Design review of a minibinder against a GIY-YIG domain-containing protein

The starting design was a helical minibinder of 73 residues that lay with its second and third helices against a GIY-YIG domain-containing protein from the Patescibacteria group. All structures and outcomes described here were computed, and none was measured in an experiment.

Target sequence: MHYVYVLKSLKDNGLYIGKTNNIERRLEEHNSGHTPSLKGRRPLVLLEKIECKDEKEAIKFELEYKKGYKREEIKRKYGLI

Starting design: NASERREVEETLEELRRAVREGRISPQDLRLIRINVKNLSRKFVREVLRYYIKKYRKDPDVRRLLRRALRIAQ

This is the structural model for those sequences.
């Protein structure tokens, strides 16, 4: 099972988008400081997860969710702006 | 069990009332609920501890969040 996930940094209020087959393990890696680009942005919390049928679909959603207009849409959806 | 289920329902209702009273933001409650629904108890506790600190100056909101933290264990 593949997931695209959207996180919020509680430190900077910014978003992070990724894909994984194990959300709990991935978030543990991020929040334990084992993801260098995110180490200074901890803690990271889940805003959304999207279940994908395969990796091709996950890549498609990840690319879409990394676009600027999509990031603003998500921020409005969850009241961050 | 029935006691825990009742306690969860009471906590949710009090949190919704606090939102209606403007004492906790609806966005913060939504974020708490999303993480409670989707993540392990370990991460839910981290989220709740963050909001307990954020709302530390409102004893009633803090008490409700601490109750939610206990239920999430």
């Amino acid at each position: 099972m593949h997931y695209v996930y959207v996180l919020k940094s509680l430190k900077d209020n910014g978003l992070y988008i990724g894909k994984t087959n194990n959300i709990e393990r991935r978030l543990e890696e991020h929040n334990s400081g084992h993801t260098p680009s995110l180490k200074g942005r901890r803690p990271l919390v889940l805003l959304e997860k999207i279940e994908c049928k395969d990796e091709k679909e996950a890549i498609k959603f990840e690319l879409e969710y990394k676009k600027g207009y999509k990031r603003e849409e998500i921020k409005r959806k969850y009241g961050l702006i | 069990n029935a006691s825990e289920r009742r306690e969860v329902e009471e906590t949710l209702e009090e949190l919704r009332r606090a939102v209606r009273e403007g004492r906790i933001s609806p966005q913060d409650l939504r974020l708490i609920r999303i993480n409670v629904k989707n993540l392990s108890r370990k991460f839910v506790r981290e989220v709740l501890r963050y909001y307990i600190k954020k709302y530390r100056k409102d004893p009633d909101v803090r008490r409700l969040l601490r109750r939610a933290l206990r239920i999430a264990q």

On the binder's second helix, Gln27 touched target Gly79, Arg30 hydrogen-bonded to the backbone of target Lys77, and Leu31 rested on target Leu47. Binder Ile34, Asn35 and Asn38 gathered around target Leu46, a strand residue, with Asn35 hydrogen-bonding to its backbone and Asn38 also reaching target Lys49. In the following loop, binder Leu39 lay against target Leu27 and Leu46. On the third helix, Lys42 formed a salt bridge with target Glu28, Phe43 covered target Leu27, Glu28 and Asn31, Val47 met target Val45, and Tyr50 met target Leu10. Every swap below was made in the binder and judged against the current lead, meaning the best design up to that point.

In trial 1, p.Leu39Phe was predicted to preserve affinity compared with the starting design. The ring kept the loop's contacts with target Leu27 and Leu46 and added Ile23 and Glu24, while binder Phe43 gained target Val45. The site apparently had room for a larger hydrophobic side chain without rewarding it, and Leu39 stayed.

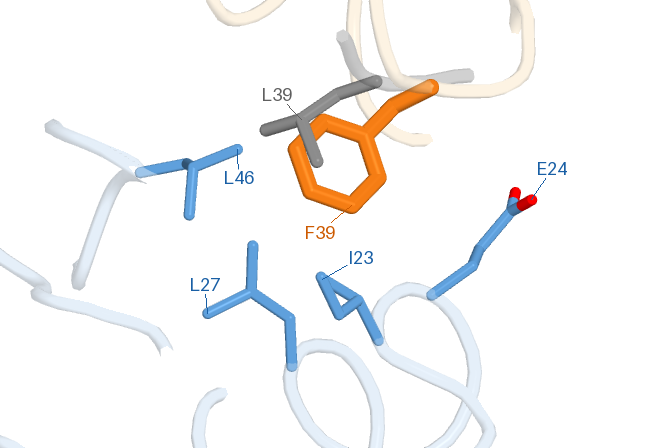
The swap p.Leu39Phe beside target Ile23, Glu24, Leu27 and Leu46, with the old side chain in gray, the new one in orange and target residues in blue. Here and below, any dashes link polar atoms that lie close in one sampled model; the description keeps to bonds found in a majority of the models.

Trial 2 paired p.Leu39Ser with p.Tyr50His, and the predicted effect was affinity-reducing. Leucine had touched target Leu27 and Leu46, and tyrosine target Leu10, but the variant could not be placed reliably on the target. Both swaps reduced the nonpolar surface offered to those leucines, a plausible cause, though their shares could not be separated. Neither was kept.

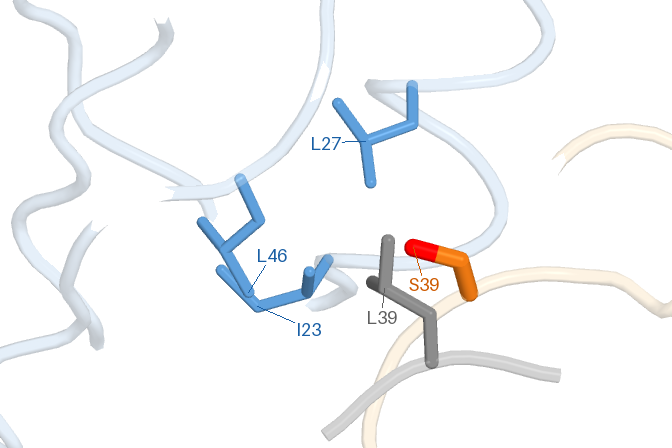
The swap p.Leu39Ser beside target Ile23, Leu27 and Leu46.

The p.Gln27Ala variant of trial 3 was expected to bind about as strongly as the current lead. Glutamine had touched target Gly79 from the second helix, whereas alanine made no lasting contact. The glutamine's contact therefore seemed to contribute little in this design, and the current lead stood.

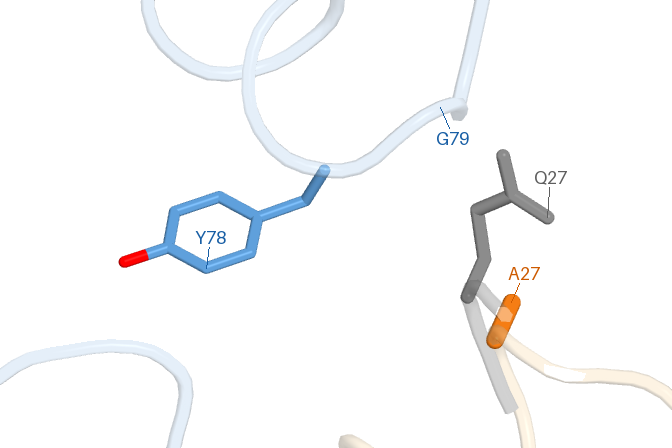
The swap p.Gln27Ala beside target Tyr78 and Gly79.

In trial 4, p.Glu9Leu was predicted to enhance affinity over the current lead. The position lay on the first helix, where neither side chain held a contact with the target, and elsewhere binder Phe43 lost target Asn31. The contacts did not explain the gain. Leucine favors helices and might have steadied the binder's own fold, but that remained conjecture. The swap was carried forward.

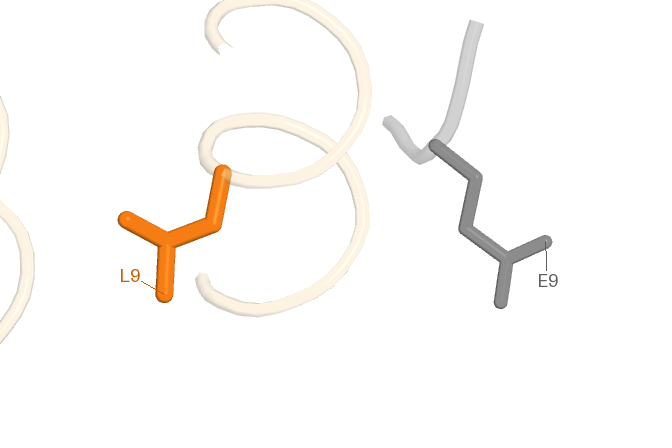
The swap p.Glu9Leu, with the old binder laid onto the new pose and no target residue near enough to draw.

For p.Leu39Asn, in trial 5, the computed verdict was affinity-reducing. In the current lead this loop leucine lay against target Glu24 and Leu27, and with asparagine no dependable binding arrangement emerged. Since the two side chains are similar in size, the loss suggested that a polar amide was a poor substitute for hydrocarbon here. Leucine was retained.

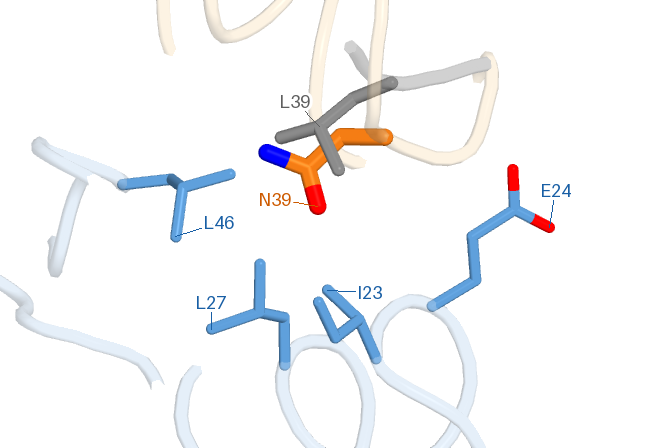
The swap p.Leu39Asn beside target Ile23, Glu24, Leu27 and Leu46.

Trial 6 tested p.Tyr50His alone, and the variant was expected to bind less strongly. From the third helix, tyrosine had spanned target loop residues Leu10 and Pro43. The smaller histidine reached only Leu10, and binder Ile34 also lost target Tyr78. The reduced coverage may have mattered in this background, although it did not establish that Pro43 was essential. The swap was set aside.

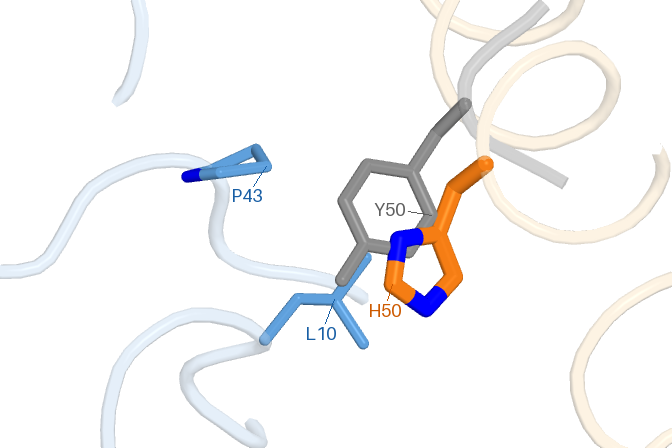
The swap p.Tyr50His beside target Leu10 and Pro43.

In trial 7, p.Leu39Glu was predicted to reduce affinity relative to the current lead. The variant had no trustworthy placement, so its contacts could not be read. A carboxylate in the leucine's place would have faced both the nonpolar target Leu27 and the like-charged target Glu24, probably an unfavorable setting. The current lead was unchanged.

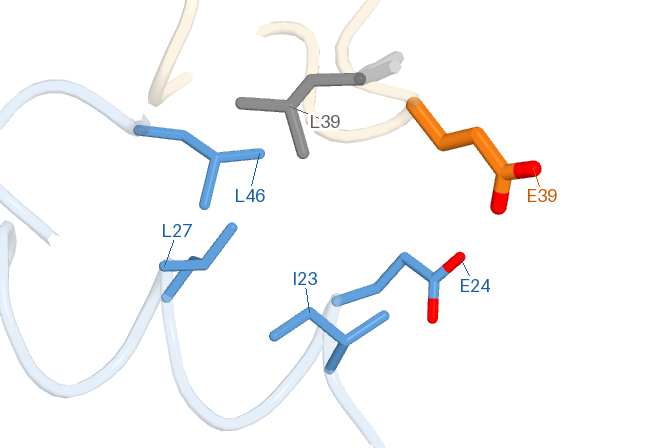
The swap p.Leu39Glu beside target Ile23, Glu24, Leu27 and Leu46.

Trial 8 introduced p.Ser40Arg, which was modelled as affinity-reducing. This loop serine had hydrogen-bonded to target Glu24 through both its backbone and its side chain, while the arginine variant's position on the target was uncertain. Arginine might seem a natural partner for glutamate, but the result suggested that the close fit of a short hydroxyl mattered more than opposite charge. Serine stayed.

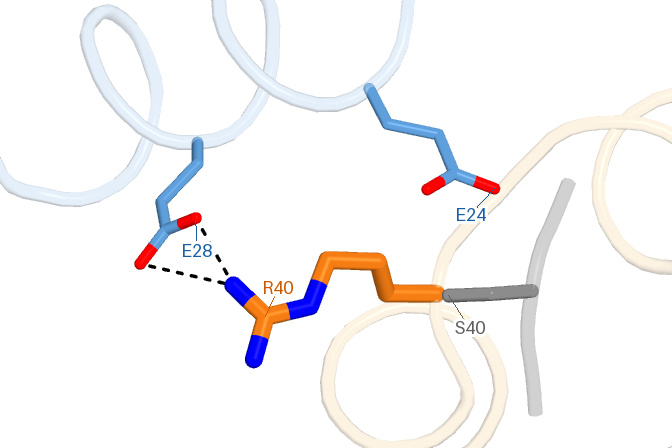
The swap p.Ser40Arg beside target Glu24 and Glu28.

The variant in trial 9, carrying p.Asn38Glu and p.Leu39Val, was expected to bind less strongly. Binder Asn38 had touched target Leu46 and hydrogen-bonded to target Lys49, and binder Leu39 had met target Glu24 and Leu27. No reliable complex was obtained after the swaps. Valine may have been too short to fill the leucine's place, but the trial isolated neither change, and the pair was dropped.

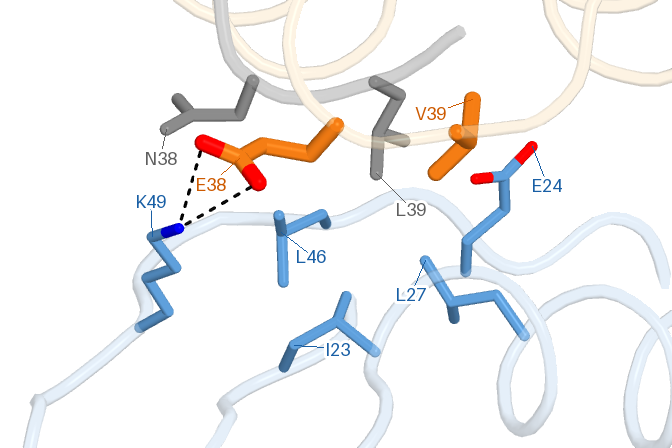
The swaps p.Asn38Glu and p.Leu39Val beside target Ile23, Glu24, Leu27, Leu46 and Lys49.

In trial 10, p.Leu31Met with p.Leu39Ile was predicted to reduce affinity. Binder Leu31 had rested against target strand residues Lys8 and Leu47, and binder Leu39 against target Glu24 and Leu27. The variant could not be positioned with confidence. Both replacements were hydrophobic, so side-chain shape probably mattered at one or both sites. Both leucines remained.

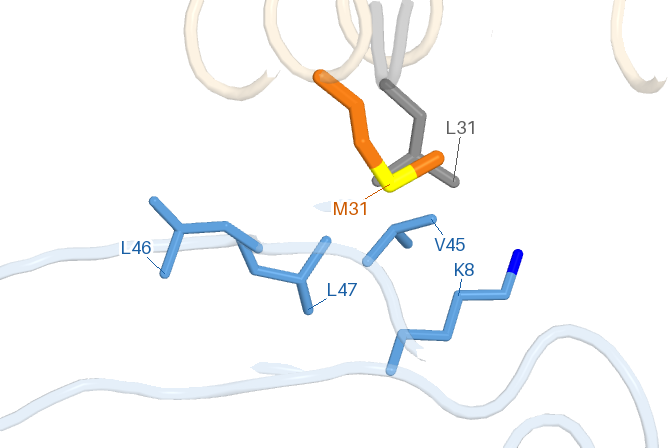
The swap p.Leu31Met beside target Lys8, Val45, Leu46 and Leu47.

Trial 11 combined p.Arg30Val and p.Tyr50Phe, and the predicted effect was affinity-neutral. Valine gave up the arginine's hydrogen bond to the backbone of target Lys77 and only grazed target Tyr78. Phenylalanine kept target Leu10 but lost Pro43. Unless the swaps offset each other, neither the arginine's bond nor the tyrosine's hydroxyl appeared essential. The current lead stood.

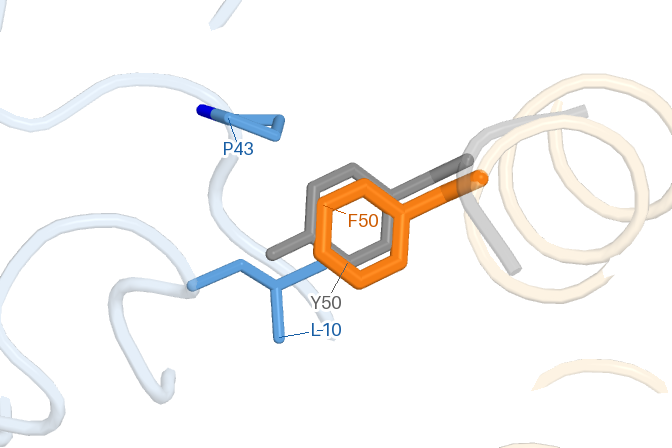
The swap p.Tyr50Phe beside target Leu10 and Pro43.

The p.Asn35Gln variant of trial 12 was expected to bind far more strongly. Before and after, this second-helix residue lay against target Leu46 and hydrogen-bonded to its backbone, so the contacts alone did not account for the large gain. Glutamine's extra methylene may have let the same amide meet the strand with better geometry. This variant became the current lead.

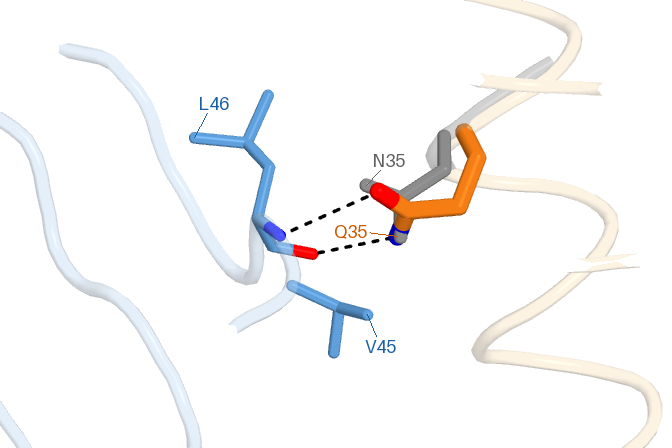
The swap p.Asn35Gln beside target Val45 and Leu46.

In trial 13, p.Phe43Thr was predicted to reduce affinity sharply. From the third helix, the ring had covered Glu24, Leu27 and Glu28 on the target's helix, whereas threonine merely brushed target Leu27, Glu28 and Asn31. Binder Gln35 gained target Val45, and binder Ile34 lost target Leu47. A small polar side chain probably could not replace the broad surface buried by the ring, and phenylalanine was kept.

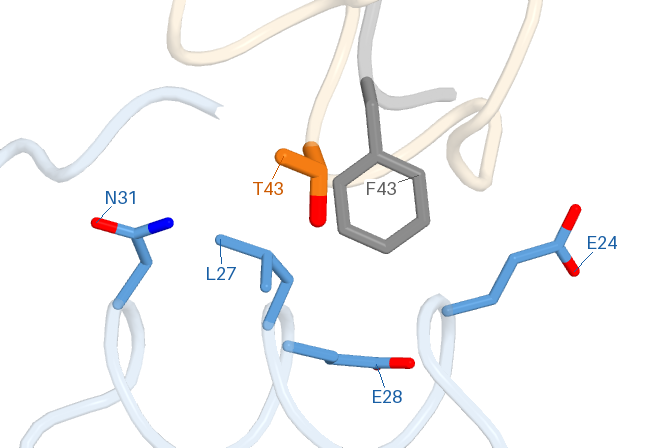
The swap p.Phe43Thr beside target Glu24, Leu27, Glu28 and Asn31.

For p.Gln27Leu, in trial 14, the computed verdict was strongly affinity-reducing. Glutamine had touched target Gly79, and the leucine variant yielded no credible bound arrangement. Alanine had earlier shed that same contact with little effect, so the contacts left this large drop unexplained. The current lead was unchanged.

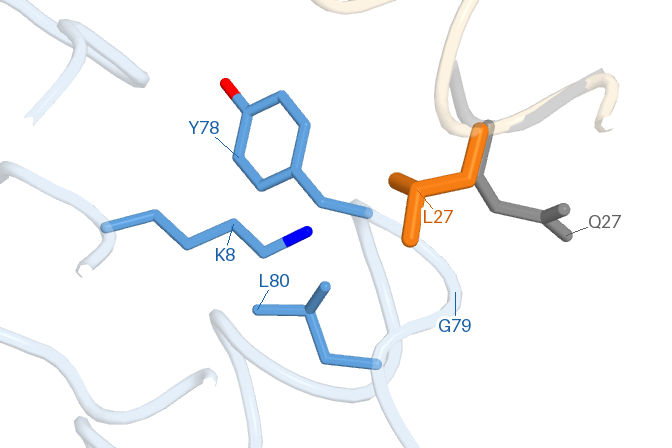
The swap p.Gln27Leu, with the variant laid onto the earlier design's pose, beside target Lys8, Tyr78, Gly79 and Leu80.

The p.Tyr50Trp variant of trial 15 was expected to bind about as strongly as the current lead. Tryptophan covered target Leu10 and Pro43, as tyrosine had. Binder Gln35 and Phe43 both gained target Val45, while Phe43 lost target Glu24 and Glu28. The larger ring seemed to fit without offering a net benefit, and it was not adopted.

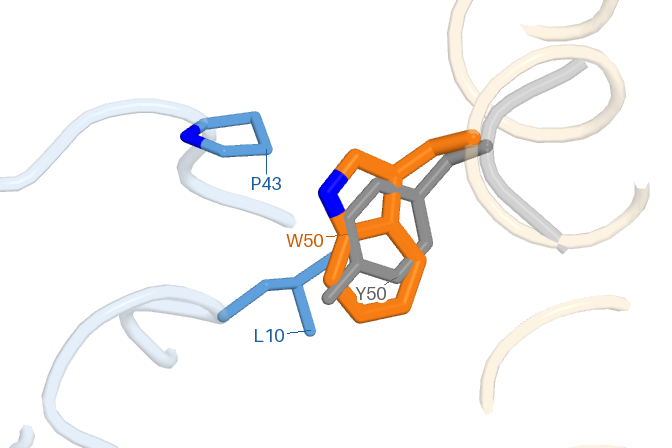
The swap p.Tyr50Trp beside target Leu10 and Pro43.

In trial 16, p.Asn38Glu with p.Tyr50His was predicted to enhance affinity. Glutamate kept the second helix's contact with target Leu46 and added a salt bridge to target Lys49. Histidine held target Leu10 but not Pro43, and binder Ile34 lost target Leu47. The salt bridge was a plausible source of the gain, since histidine alone had fared worse in trial 6. However, that trial preceded Gln35, and glutamate was never tested alone, so the credit belonged to the pair. Both swaps were carried forward.

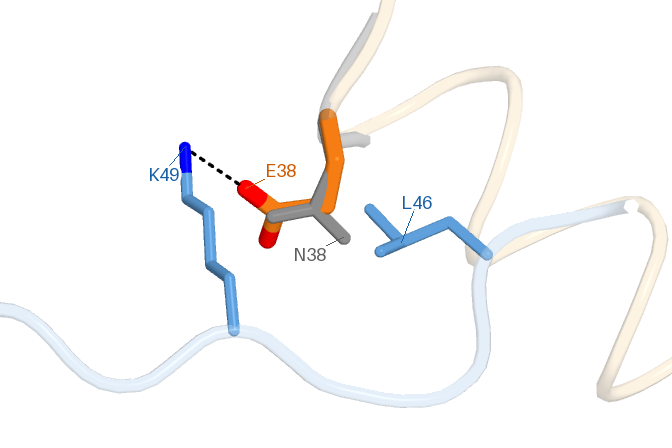
The swap p.Asn38Glu beside target Leu46 and Lys49.

Trial 17 applied p.Gln27Leu to this current lead, and it was modelled as affinity-enhancing. Where glutamine had touched target Gly79, leucine lay against target Leu80. Binder Leu39 gained target Leu27, binder Phe43 exchanged target Glu24 and Glu28 for Val45, and binder Ile34 lost target Tyr78. Pairing two leucines made chemical sense, but the identical swap had fared far worse in trial 14. The backgrounds differed only at binder positions 38 and 50, so Glu38 and His50 may have favored a seating in which the new leucine could find a partner. The swap was kept.

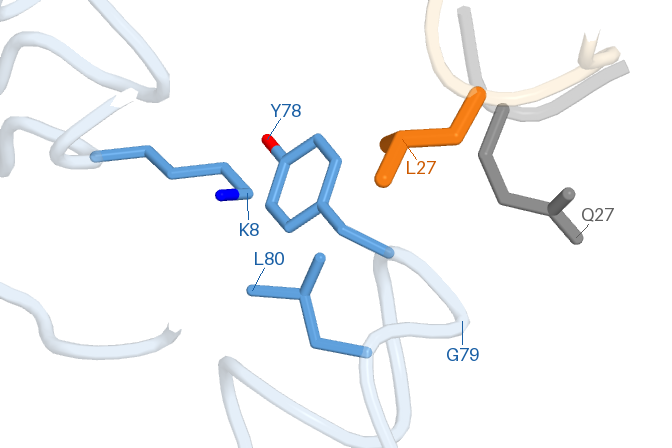
The swap p.Gln27Leu beside target Lys8, Tyr78, Gly79 and Leu80.

That variant was the best design overall and was predicted to bind far better than the start, with a confidently modelled interface. It carried p.Glu9Leu, p.Gln27Leu, p.Asn35Gln, p.Asn38Glu and p.Tyr50His.

Final design: NASERREVLETLEELRRAVREGRISPLDLRLIRIQVKELSRKFVREVLRHYIKKYRKDPDVRRLLRRALRIAQ

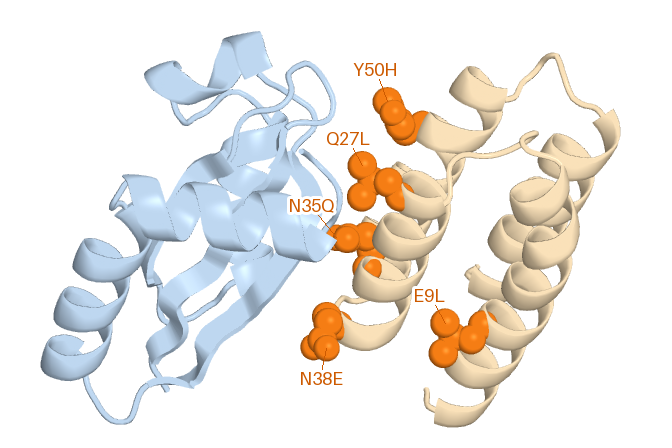
The whole final complex, with the target in pale blue, the binder in pale orange and the side chains that differ from the start as orange spheres.

Taken together, the predictions favored a binder that covered the target's hydrophobic Leu27, Val45 and Leu46 and made well-fitted polar contacts around them. On the binder, that meant glutamine at 35 to reach the backbone of target Leu46, leucine or phenylalanine at 39, serine at 40 to hydrogen-bond with target Glu24, and a large hydrophobic ring at 43. Glutamate at 38, facing target Lys49, was favored in the company of Gln35 and His50. Binder position 50 accepted several aromatic rings against target Leu10, although histidine depended on its background, as did the leucine at binder position 27 that met target Leu80. Leucine at binder position 9 was favored without any lasting target contact. The predictions argued against polar or acidic side chains at 39, arginine at 40 and a small polar residue at 43, and they left valine and isoleucine at 39 suspect, having seen them only in paired swaps. They also argued against assuming that a swap would behave the same way once the rest of the interface had changed.